# Designing an antibody Fv against a TANGO1 homolog

The target is the transport and Golgi organization protein 1 homolog from Polyodon spathula, possibly a single domain of it.

Target sequence: LLKEARSWEEQYRELSEQMKTLQKSQKDSEDTIACKDNEIKVLSDCITELRQLETEAKCETVELQKGDAKSNEETQGKKNDAMKNKIKQMTDVSRIKTTLTIVEGERDRYKAKLLAEENSRHQLEGSLYICSC

Starting Fv, with each chain numbered sequentially: VH: EVQLQESGPSLVKPSQTLSLTCSVTGDLFILNGLSWIRKFPGNKLEYMGYIGLAGRSGYHPSLKSRISITRDTSKNQHYLQLSSVTTEDTATYYCANKQLVYWGEGTLVTVSA VL: DIVLTQSPATLSVTPGDSVSLSCRASQSIRPFLHWYQQKSHESPRLLIKYKDQLMSGIPSRFSGSGSGTDFTLSINSVETEDFGMYFCQQSSGSPPTFGGGTKLEIK

Predicted complex (target, then binder):
């Protein structure tokens, strides 16, 4: 009887240590998800800002084409600059979208890990309850 | 590779406007906007404000009445103006990207009669 | 503003010692705490982002831990190039704020 009681105490201690380790892992996963969500927001805001700048450049180009019947060096220079800015912005948006897809995939992996950890915690809670009775 | 470098006068008289330029070279994609930070004597760091990729600025509330952050995208330059300076504005001024990963070398500005 | 309190203000050590630098926030900043090193006549260098993510090119003797309001930067076996100022910075609230710094100096 005393040897059986000491064996249950050791099992309870082992399960309690596993619970502590799992709780730490859950917290770390939550923090990682928060970091990835912040990175996603930053990248999404960048895309939004670049698209707004692209829209403004397109409006300036249309105004130059509509407003003037003149073809002088200054007007042609402004059209060329607007086109160069548009091409640069489209390239930047494409690079940012690629990075965003990678970060979203990483965040989703940690979300799946957190769900698995929650299921494991529920199983350990059941085992600890049995050992405490 | 990204490089930032601050430039401007090292001595400014009280009540004048402090004007600094940040010159940016390299791949601008990774900057995602630009910030100004200053370090006071005694190692106290203060975030001053930013300008985003679309040209919208945001400022520290304590500086909002005297600060302007602007840019010239054709020159890859960003500008800090701080009006009505006092000796309390003496500091080393840095430009950095918005995430505060890439920093310039810093420039000491002394405000003295 | 979120206040970051760093301690100790100065830490005098011999190369080879292991040290821990503390940063405490006035409210929870979750993992949005970053660590910088600044040597004399240099600009700040980001060592660790988001409490524990070591930046590329930073030696593995640097590590970060903590969450919420209490954060620690650890240097295992300090080297001579590690002496200088260390700052924490939060990105949870607006504006971003910095701690007052810890000076790591040779004993």
């Amino acid at each position: 009887l005393l040897k059986e009681a000491r064996s249950w105490e050791e099992q309870y201690r082992e399960l309690s240590e596993q619970m502590k380790t799992l709780q730490k892992s859950q917290k770390d996963s939550e923090d990682t998800i928060a970091c990835k969500d912040n990175e996603i927001k930053v990248l999404s805001d960048c895309i939004t800002e670049l698209r707004q700048l692209e829209t403004e450049a397109k409006c300036e180009t249309v105004e130059l084409q509509k407003g003037d019947a003149k073809s002088n060096e200054e007007t042609q220079g402004k059209k060329n600059d607007a086109m160069k800015n548009k091409i640069k912005q489209m390239t930047d948006v494409s690079r940012i979208k690629t990075t965003l897809t990678i970060v979203e995939g990483e965040r989703d992996r940690y979300k799946a890990k957190l769900l698995a950890e929650e299921n494991s915690r529920h199983q350990l809670e059941g085992s600890l309850y049995i050992c405490s009775c | 590779e990204v490089q930032l470098q601050e430039s401007g006068p090292s001595l400014v008289k009280p009540s004048q406007t402090l004007s600094l330029t940040c010159s940016v070279t390299g791949d601008l994609f990774i900057l995602n906007g630009l910030s100004w930070i200053r370090k006071f004597p005694g190692n106290k760091l203060e975030y001053m404000g930013y300008i985003g990729l679309a040209g919208r600025s945001g400022y520290h509330p304590s500086l909002k009445s005297r600060i302007s952050i602007t840019r010239d995208t054709s020159k890859n330059q960003h500008y800090l103006q701080l009006s009505s300076v006092t000796t309390e504005d003496t500091a080393t001024y840095y430009c950095a990207n918005k995430q505060l990963v890439y920093w310039g070398e810093g420039t000491l500005v002394t405000v003295s009669a | 503003d979120i206040v970051l309190t760093q301690s100790p203000a100065t830490l005098s050590v011999t190369p080879g010692d292991s040290v821990s630098l503390s940063c405490r926030a006035s409210q929870s900043i979750r993992p949005f705490l970053h660590w910088y090193q600044q040597k004399s006549h240099e600009s700040p260098r980001l060592l660790i982002k988001y409490k524990d993510q070591l930046m590329s090119g930073i030696p593995s003797r640097f590590s970060g831990s903590g969450s919420g309001t209490d954060f620690t930067l650890s240097i295992n076996s300090v080297e001579t190039e590690d002496f200088g100022m260390y700052f924490c910075q939060q990105s949870s609230g607006s504006p971003p704020t910095f701690g007052g710094g810890t000076k790591l100096e040779i004993k």

Every structure and every effect on binding described here is computed, and none is measured.

## The heavy- and light-chain contact patches

What do heavy-chain L53G and light-chain F32L do together? L53 rests against target C46, E49 and L50, with a backbone hydrogen bond to E49, while F32 lies against target A34 and N38.

Result: The variant ranks lower than the starting design, which remains the baseline. G53 only grazes target E49, and L32 only grazes target A34. Lost packing at either site could be responsible, and a new salt bridge from light-chain R30 to target E30 does not make up for it.

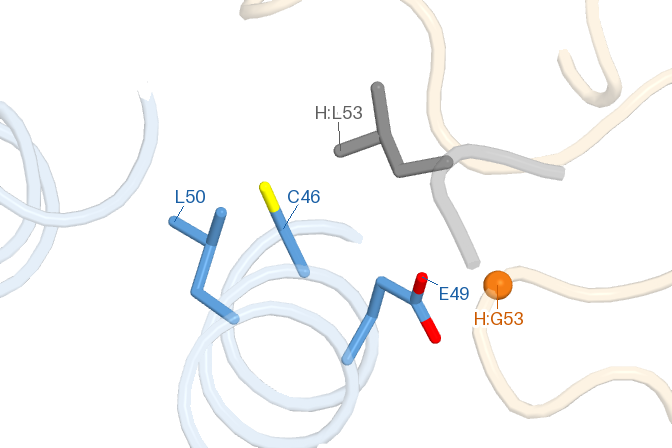
Heavy-chain L53G near target C46, E49 and L50, with the old side chain in gray, the new one in orange and target residues in blue. In every panel, a dashed line is a polar contact in that particular model; only those that persist from model to model count as bonds in the text.

How does heavy-chain D27N fare with light-chain P31K? D27 forms a salt bridge with target R95, and P31 nestles against target D31, A34 and C35.

Result: The pair is predicted to diminish binding sharply, and no reliable binding arrangement emerges. Asparagine lacks the charge for the salt bridge, and lysine replaces a compact ring with a long, flexible side chain. Either could be the cause.

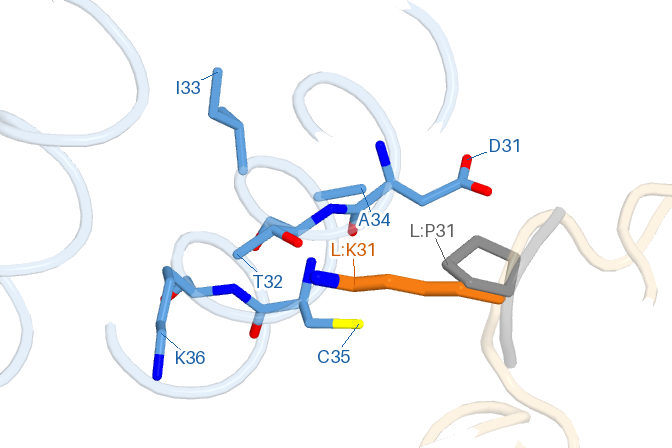
Light-chain P31K, laid onto the baseline's pose, beside target D31, A34, C35 and their neighbors.

What about heavy-chain R56Y with light-chain F32R? R56 just brushes target E49, whereas F32 sits against target A34 and N38.

Result: This variant ranks far lower and cannot be placed on the target with confidence. Arginine may be a poor substitute for a flat aromatic ring on this uncharged patch, though the heavy-chain mutation could also contribute.

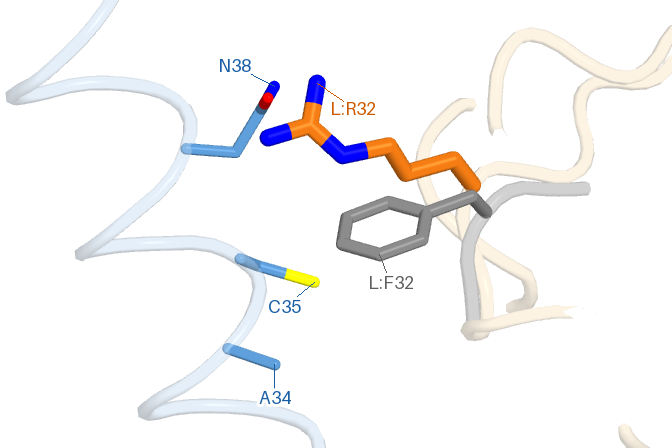
Light-chain F32R, laid onto the baseline's pose, near target A34, C35 and N38.

What follows from heavy-chain F29D and light-chain F32V? F29 leans on target R95, and F32 covers target A34 and N38.

Result: Predicted binding falls steeply, leaving the pose uncertain. Aspartate could in principle pair with target R95, but both mutations remove an aromatic surface, and either loss may outweigh any charge attraction.

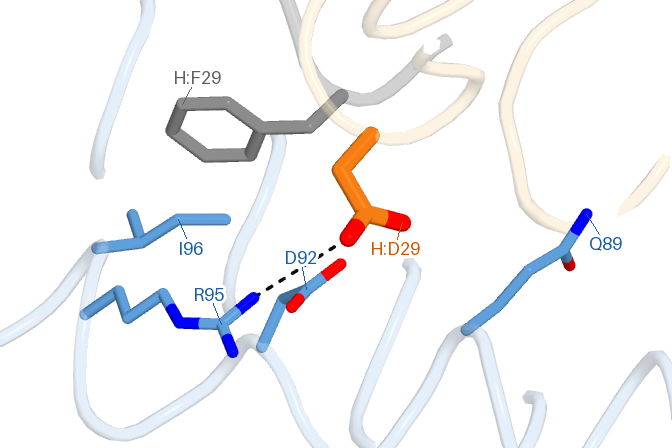
Heavy-chain F29D near target Q89, D92, R95 and I96.

What happens when heavy-chain N32H joins light-chain R30A and Y50F? N32 touches target C46, and R30 skims target A34. Y50 lies against target C35 and hydrogen-bonds to target N38.

Result: The ranking is essentially unchanged, so the baseline stays. H32 still meets target C46, A30 brushes target D31, and F50 keeps the contact with target C35 without the hydrogen bond. That bond seems dispensable, unless the other mutations offset its loss.

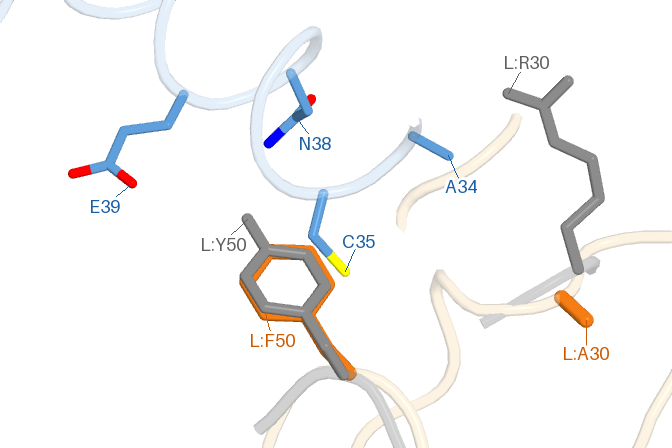
Light-chain Y50F and R30A near target A34, C35, N38 and E39.

How does the design respond to heavy-chain R56E plus light-chain P31L? R56 has a glancing contact with target E49, and P31 fits against target D31, A34 and C35.

Result: It ranks much lower, with no dependable pose. Glutamate might repel target E49, or leucine might disturb the fit around the proline, and this pair cannot separate the two effects.

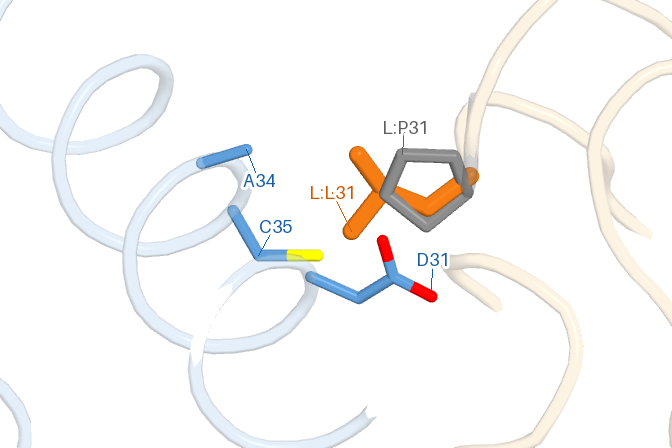
Light-chain P31L, laid onto the baseline's pose, near target D31, A34 and C35.

## Around target E49 and the light chain's first loop

What does heavy-chain G52Y do alone? G52, which has no side chain, scarcely reaches target E49.

Result: The mutation is predicted to boost binding, and this variant becomes the baseline. Y52 presses against target E49, while heavy-chain A54 gains contact with target Q52 and heavy-chain Q99 with target V42. A side chain here probably fills space that glycine leaves empty.

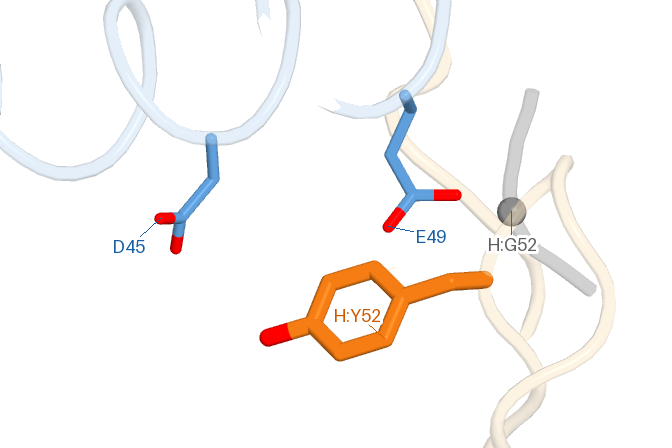
Heavy-chain G52Y near target D45 and E49.

What does light-chain R30Y do to this baseline? R30 lightly touches target E30 and A34.

Result: The variant ranks far lower, and its placement becomes unreliable. Such faint contacts do not explain the drop. Since alanine was tolerated in an earlier combination, accommodating the bulky ring seems a likelier problem than losing the charge.

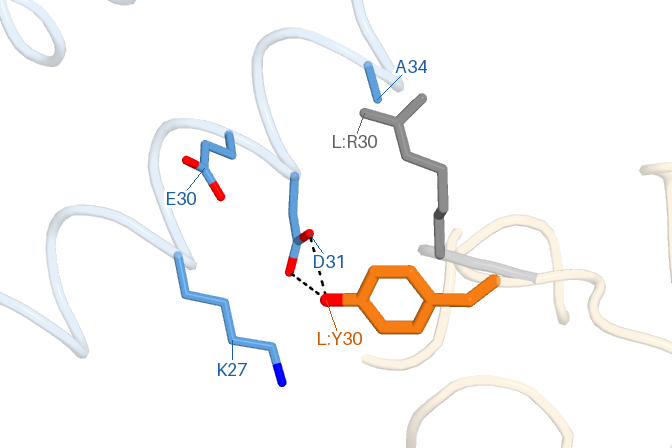
Light-chain R30Y near target K27, E30, D31 and A34.

And light-chain P31L by itself? In this baseline, P31 still sits against target D31, A34 and C35.

Result: A large loss of binding is predicted. L31 retains only target D31, while light-chain F32 loses its packing against target A34 and light-chain K51 its packing against target D31. Proline probably provides both a close fit and a loop shape that positions its neighbors, consistent with the earlier variants that replaced it.

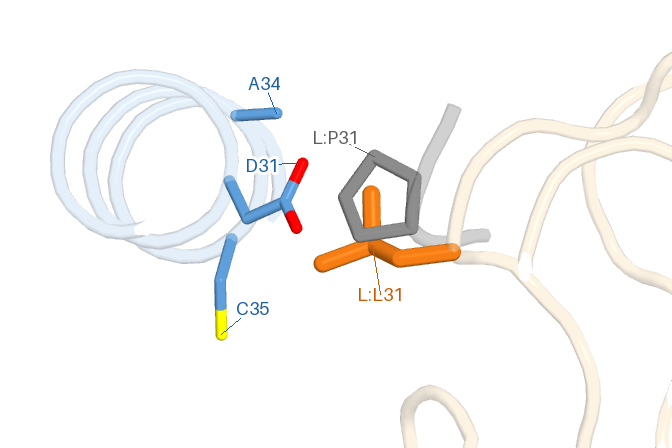
Light-chain P31L near target D31, A34 and C35.

What comes of heavy-chain N32G with light-chain P95F? N32 contacts target C46, and P95 has no lasting contact with the target.

Result: The variant ranks about level with the baseline and is not kept. Neither G32 nor F95 steadily touches the target, which suggests that the asparagine's contact contributes little.

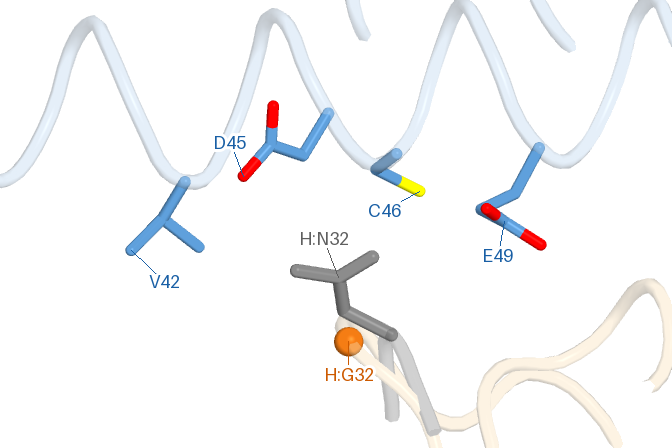
Heavy-chain N32G near target V42, D45, C46 and E49.

What is the effect of heavy-chain A54I? A54 lies against target Q52, and its backbone hydrogen-bonds to target E49.

Result: This mutation is predicted to diminish binding. I54 touches both target E49 and Q52, but the hydrogen bond disappears. The branched side chain may be too bulky to let the loop sit as closely.

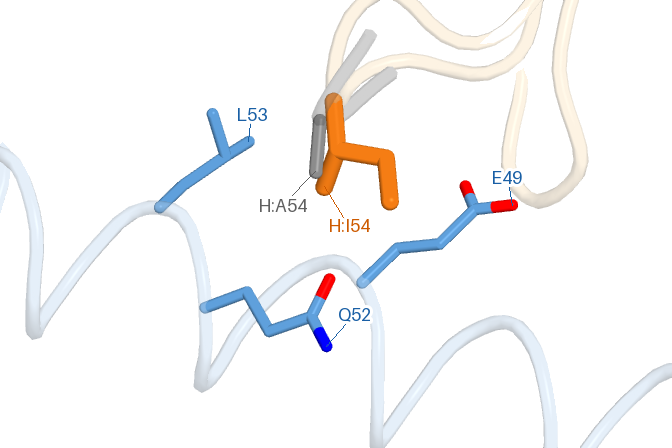
Heavy-chain A54I near target E49, Q52 and L53.

How do heavy-chain I30M and Y52N fare together? I30 makes no regular contact with the target, and Y52 rests on target E49.

Result: The variant ranks higher, and both mutations enter the baseline. N52 keeps the packing against target E49 and adds a hydrogen bond to it, although heavy-chain A54 loses its own. Heavy-chain F29 gains contact with target R95 and I96, and heavy-chain L53 with target C46. An amide suits a carboxylate partner, but M30, despite staying clear of the target, may help by reshaping its loop.

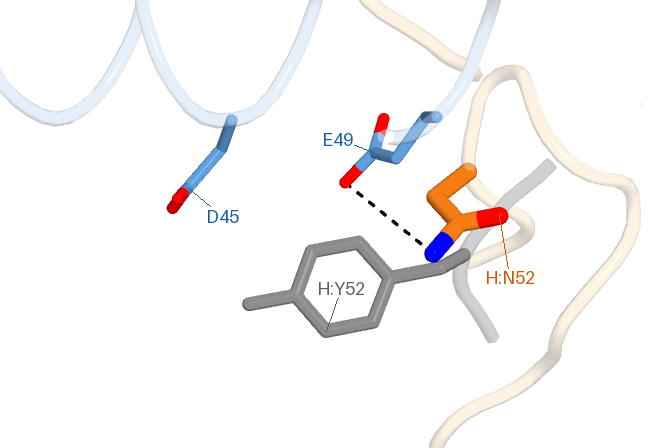
Heavy-chain Y52N near target D45 and E49.

## The helix face from target A34 to Q52

What happens with light-chain F32W? The phenylalanine lies against target A34 and N38.

Result: The variant drops far down the ranking, with no trustworthy pose. Tryptophan is also aromatic, but may be too large here. Together with the leucine, arginine and valine variants, each of which carried another mutation, this suggests a site closely matched to phenylalanine.

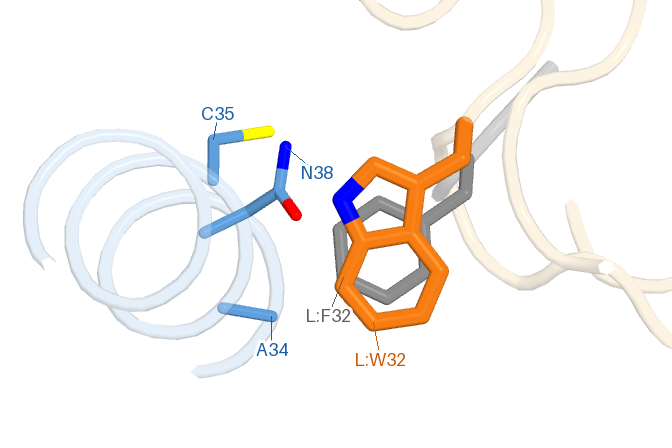
Light-chain F32W near target A34, C35 and N38.

What does heavy-chain R56K change? In the current baseline, R56 has no persistent contact with the target.

Result: Predicted binding holds about steady, and the baseline keeps arginine. K56 also stays off the target and preserves the positive charge. Whether that charge matters is unresolved, because the tyrosine and glutamate variants also altered the light chain.

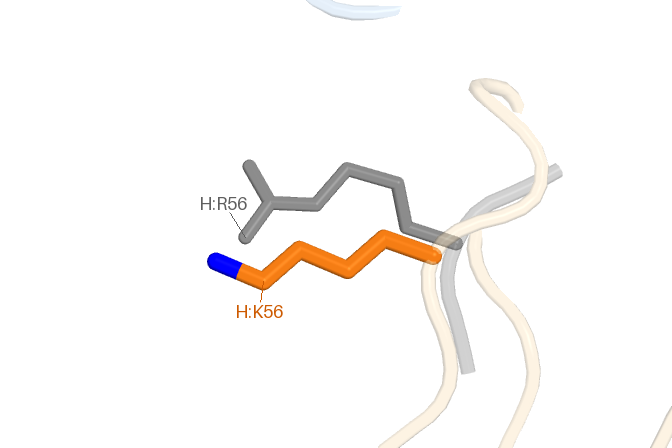
Heavy-chain R56K, with no target residue close enough to be drawn.

What about heavy-chain N32S with light-chain I29V and Y50N? N32 touches target C46, and I29 makes no steady target contact. Y50 rests against target C35 and hydrogen-bonds to target N38.

Result: The combination is predicted to boost binding and becomes the baseline. S32 only brushes target V42 and C46, V29 stays off the target, and N50 keeps target C35 without the hydrogen bond. Light-chain R30 gains packing and a salt bridge with target D31, while light-chain K51 loses a salt bridge with target D28. The smaller side chains may let the loops settle more favorably, but no single mutation can be credited.

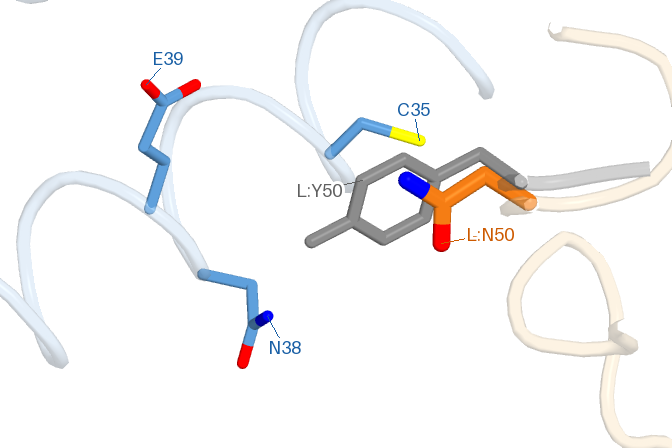
Light-chain Y50N near target C35, N38 and E39.

How do heavy-chain N52G and A54S compare with this baseline? N52 packs against and hydrogen-bonds to target E49, and A54 touches target E49 and Q52.

Result: The variant ranks lower and is set aside. G52 hardly reaches target E49. S54 touches that residue and makes a backbone hydrogen bond to it, but loses target Q52. Removing the side chain at heavy-chain 52 is a plausible cause, given the earlier gain from replacing glycine, though serine may share responsibility.

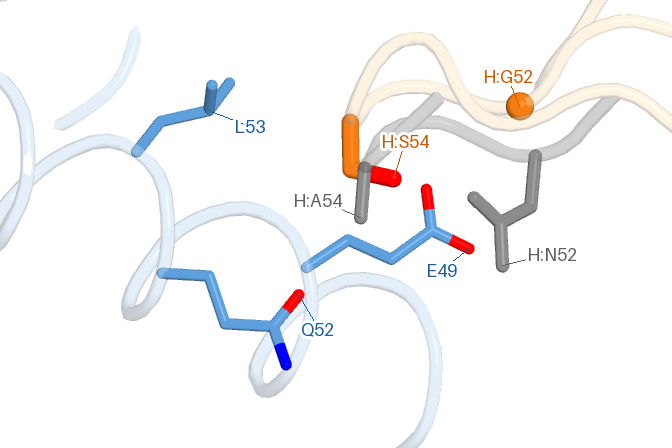
Heavy-chain A54S and N52G near target E49, Q52 and L53.

## What the target wants from a binder

The best design carries heavy-chain I30M, N32S and G52N with light-chain I29V and Y50N. It ranks far higher than the start, and its interface is predicted with moderate confidence.

Final sequence: VH: EVQLQESGPSLVKPSQTLSLTCSVTGDLFMLSGLSWIRKFPGNKLEYMGYINLAGRSGYHPSLKSRISITRDTSKNQHYLQLSSVTTEDTATYYCANKQLVYWGEGTLVTVSA VL: DIVLTQSPATLSVTPGDSVSLSCRASQSVRPFLHWYQQKSHESPRLLIKNKDQLMSGIPSRFSGSGSGTDFTLSINSVETEDFGMYFCQQSSGSPPTFGGGTKLEIK

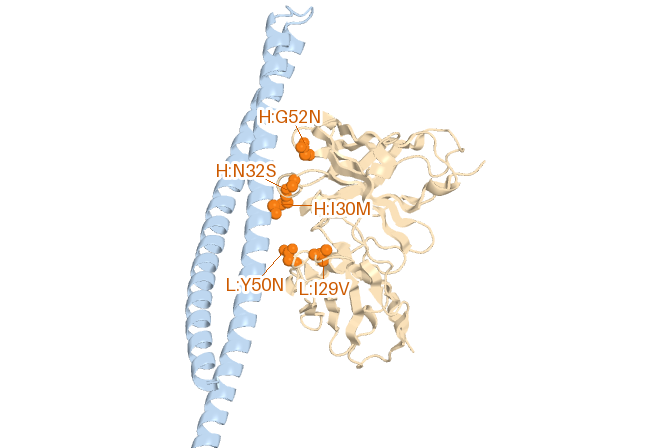
The final complex, with the target in pale blue, the binder in pale orange and side chains that differ from the start as orange spheres.

Around target E49, the predictions favor a side chain at heavy-chain 52 that reaches the glutamate, with hydrogen-bonding asparagine in the best design. Beside it, heavy-chain L53 supplies hydrophobic packing against target C46 and L50, and the small heavy-chain A54 meets target Q52. Heavy-chain D27 pairs with target R95, and heavy-chain F29 covers target R95 and I96, although the case for keeping D27, F29 and L53 rests on combined mutations.

From target D31 to N38, the predictions favor the compact light-chain P31 and the aromatic light-chain F32, with positively charged light-chain R30 and K51 pairing with target D31. Heavy-chain 32 and light-chain 50 appear more forgiving, and the best design has small polar residues at both. The clearest changes to avoid add bulk where the fit seems close: tyrosine at light-chain 30, leucine at light-chain 31, tryptophan at light-chain 32 and, less severely, isoleucine at heavy-chain 54.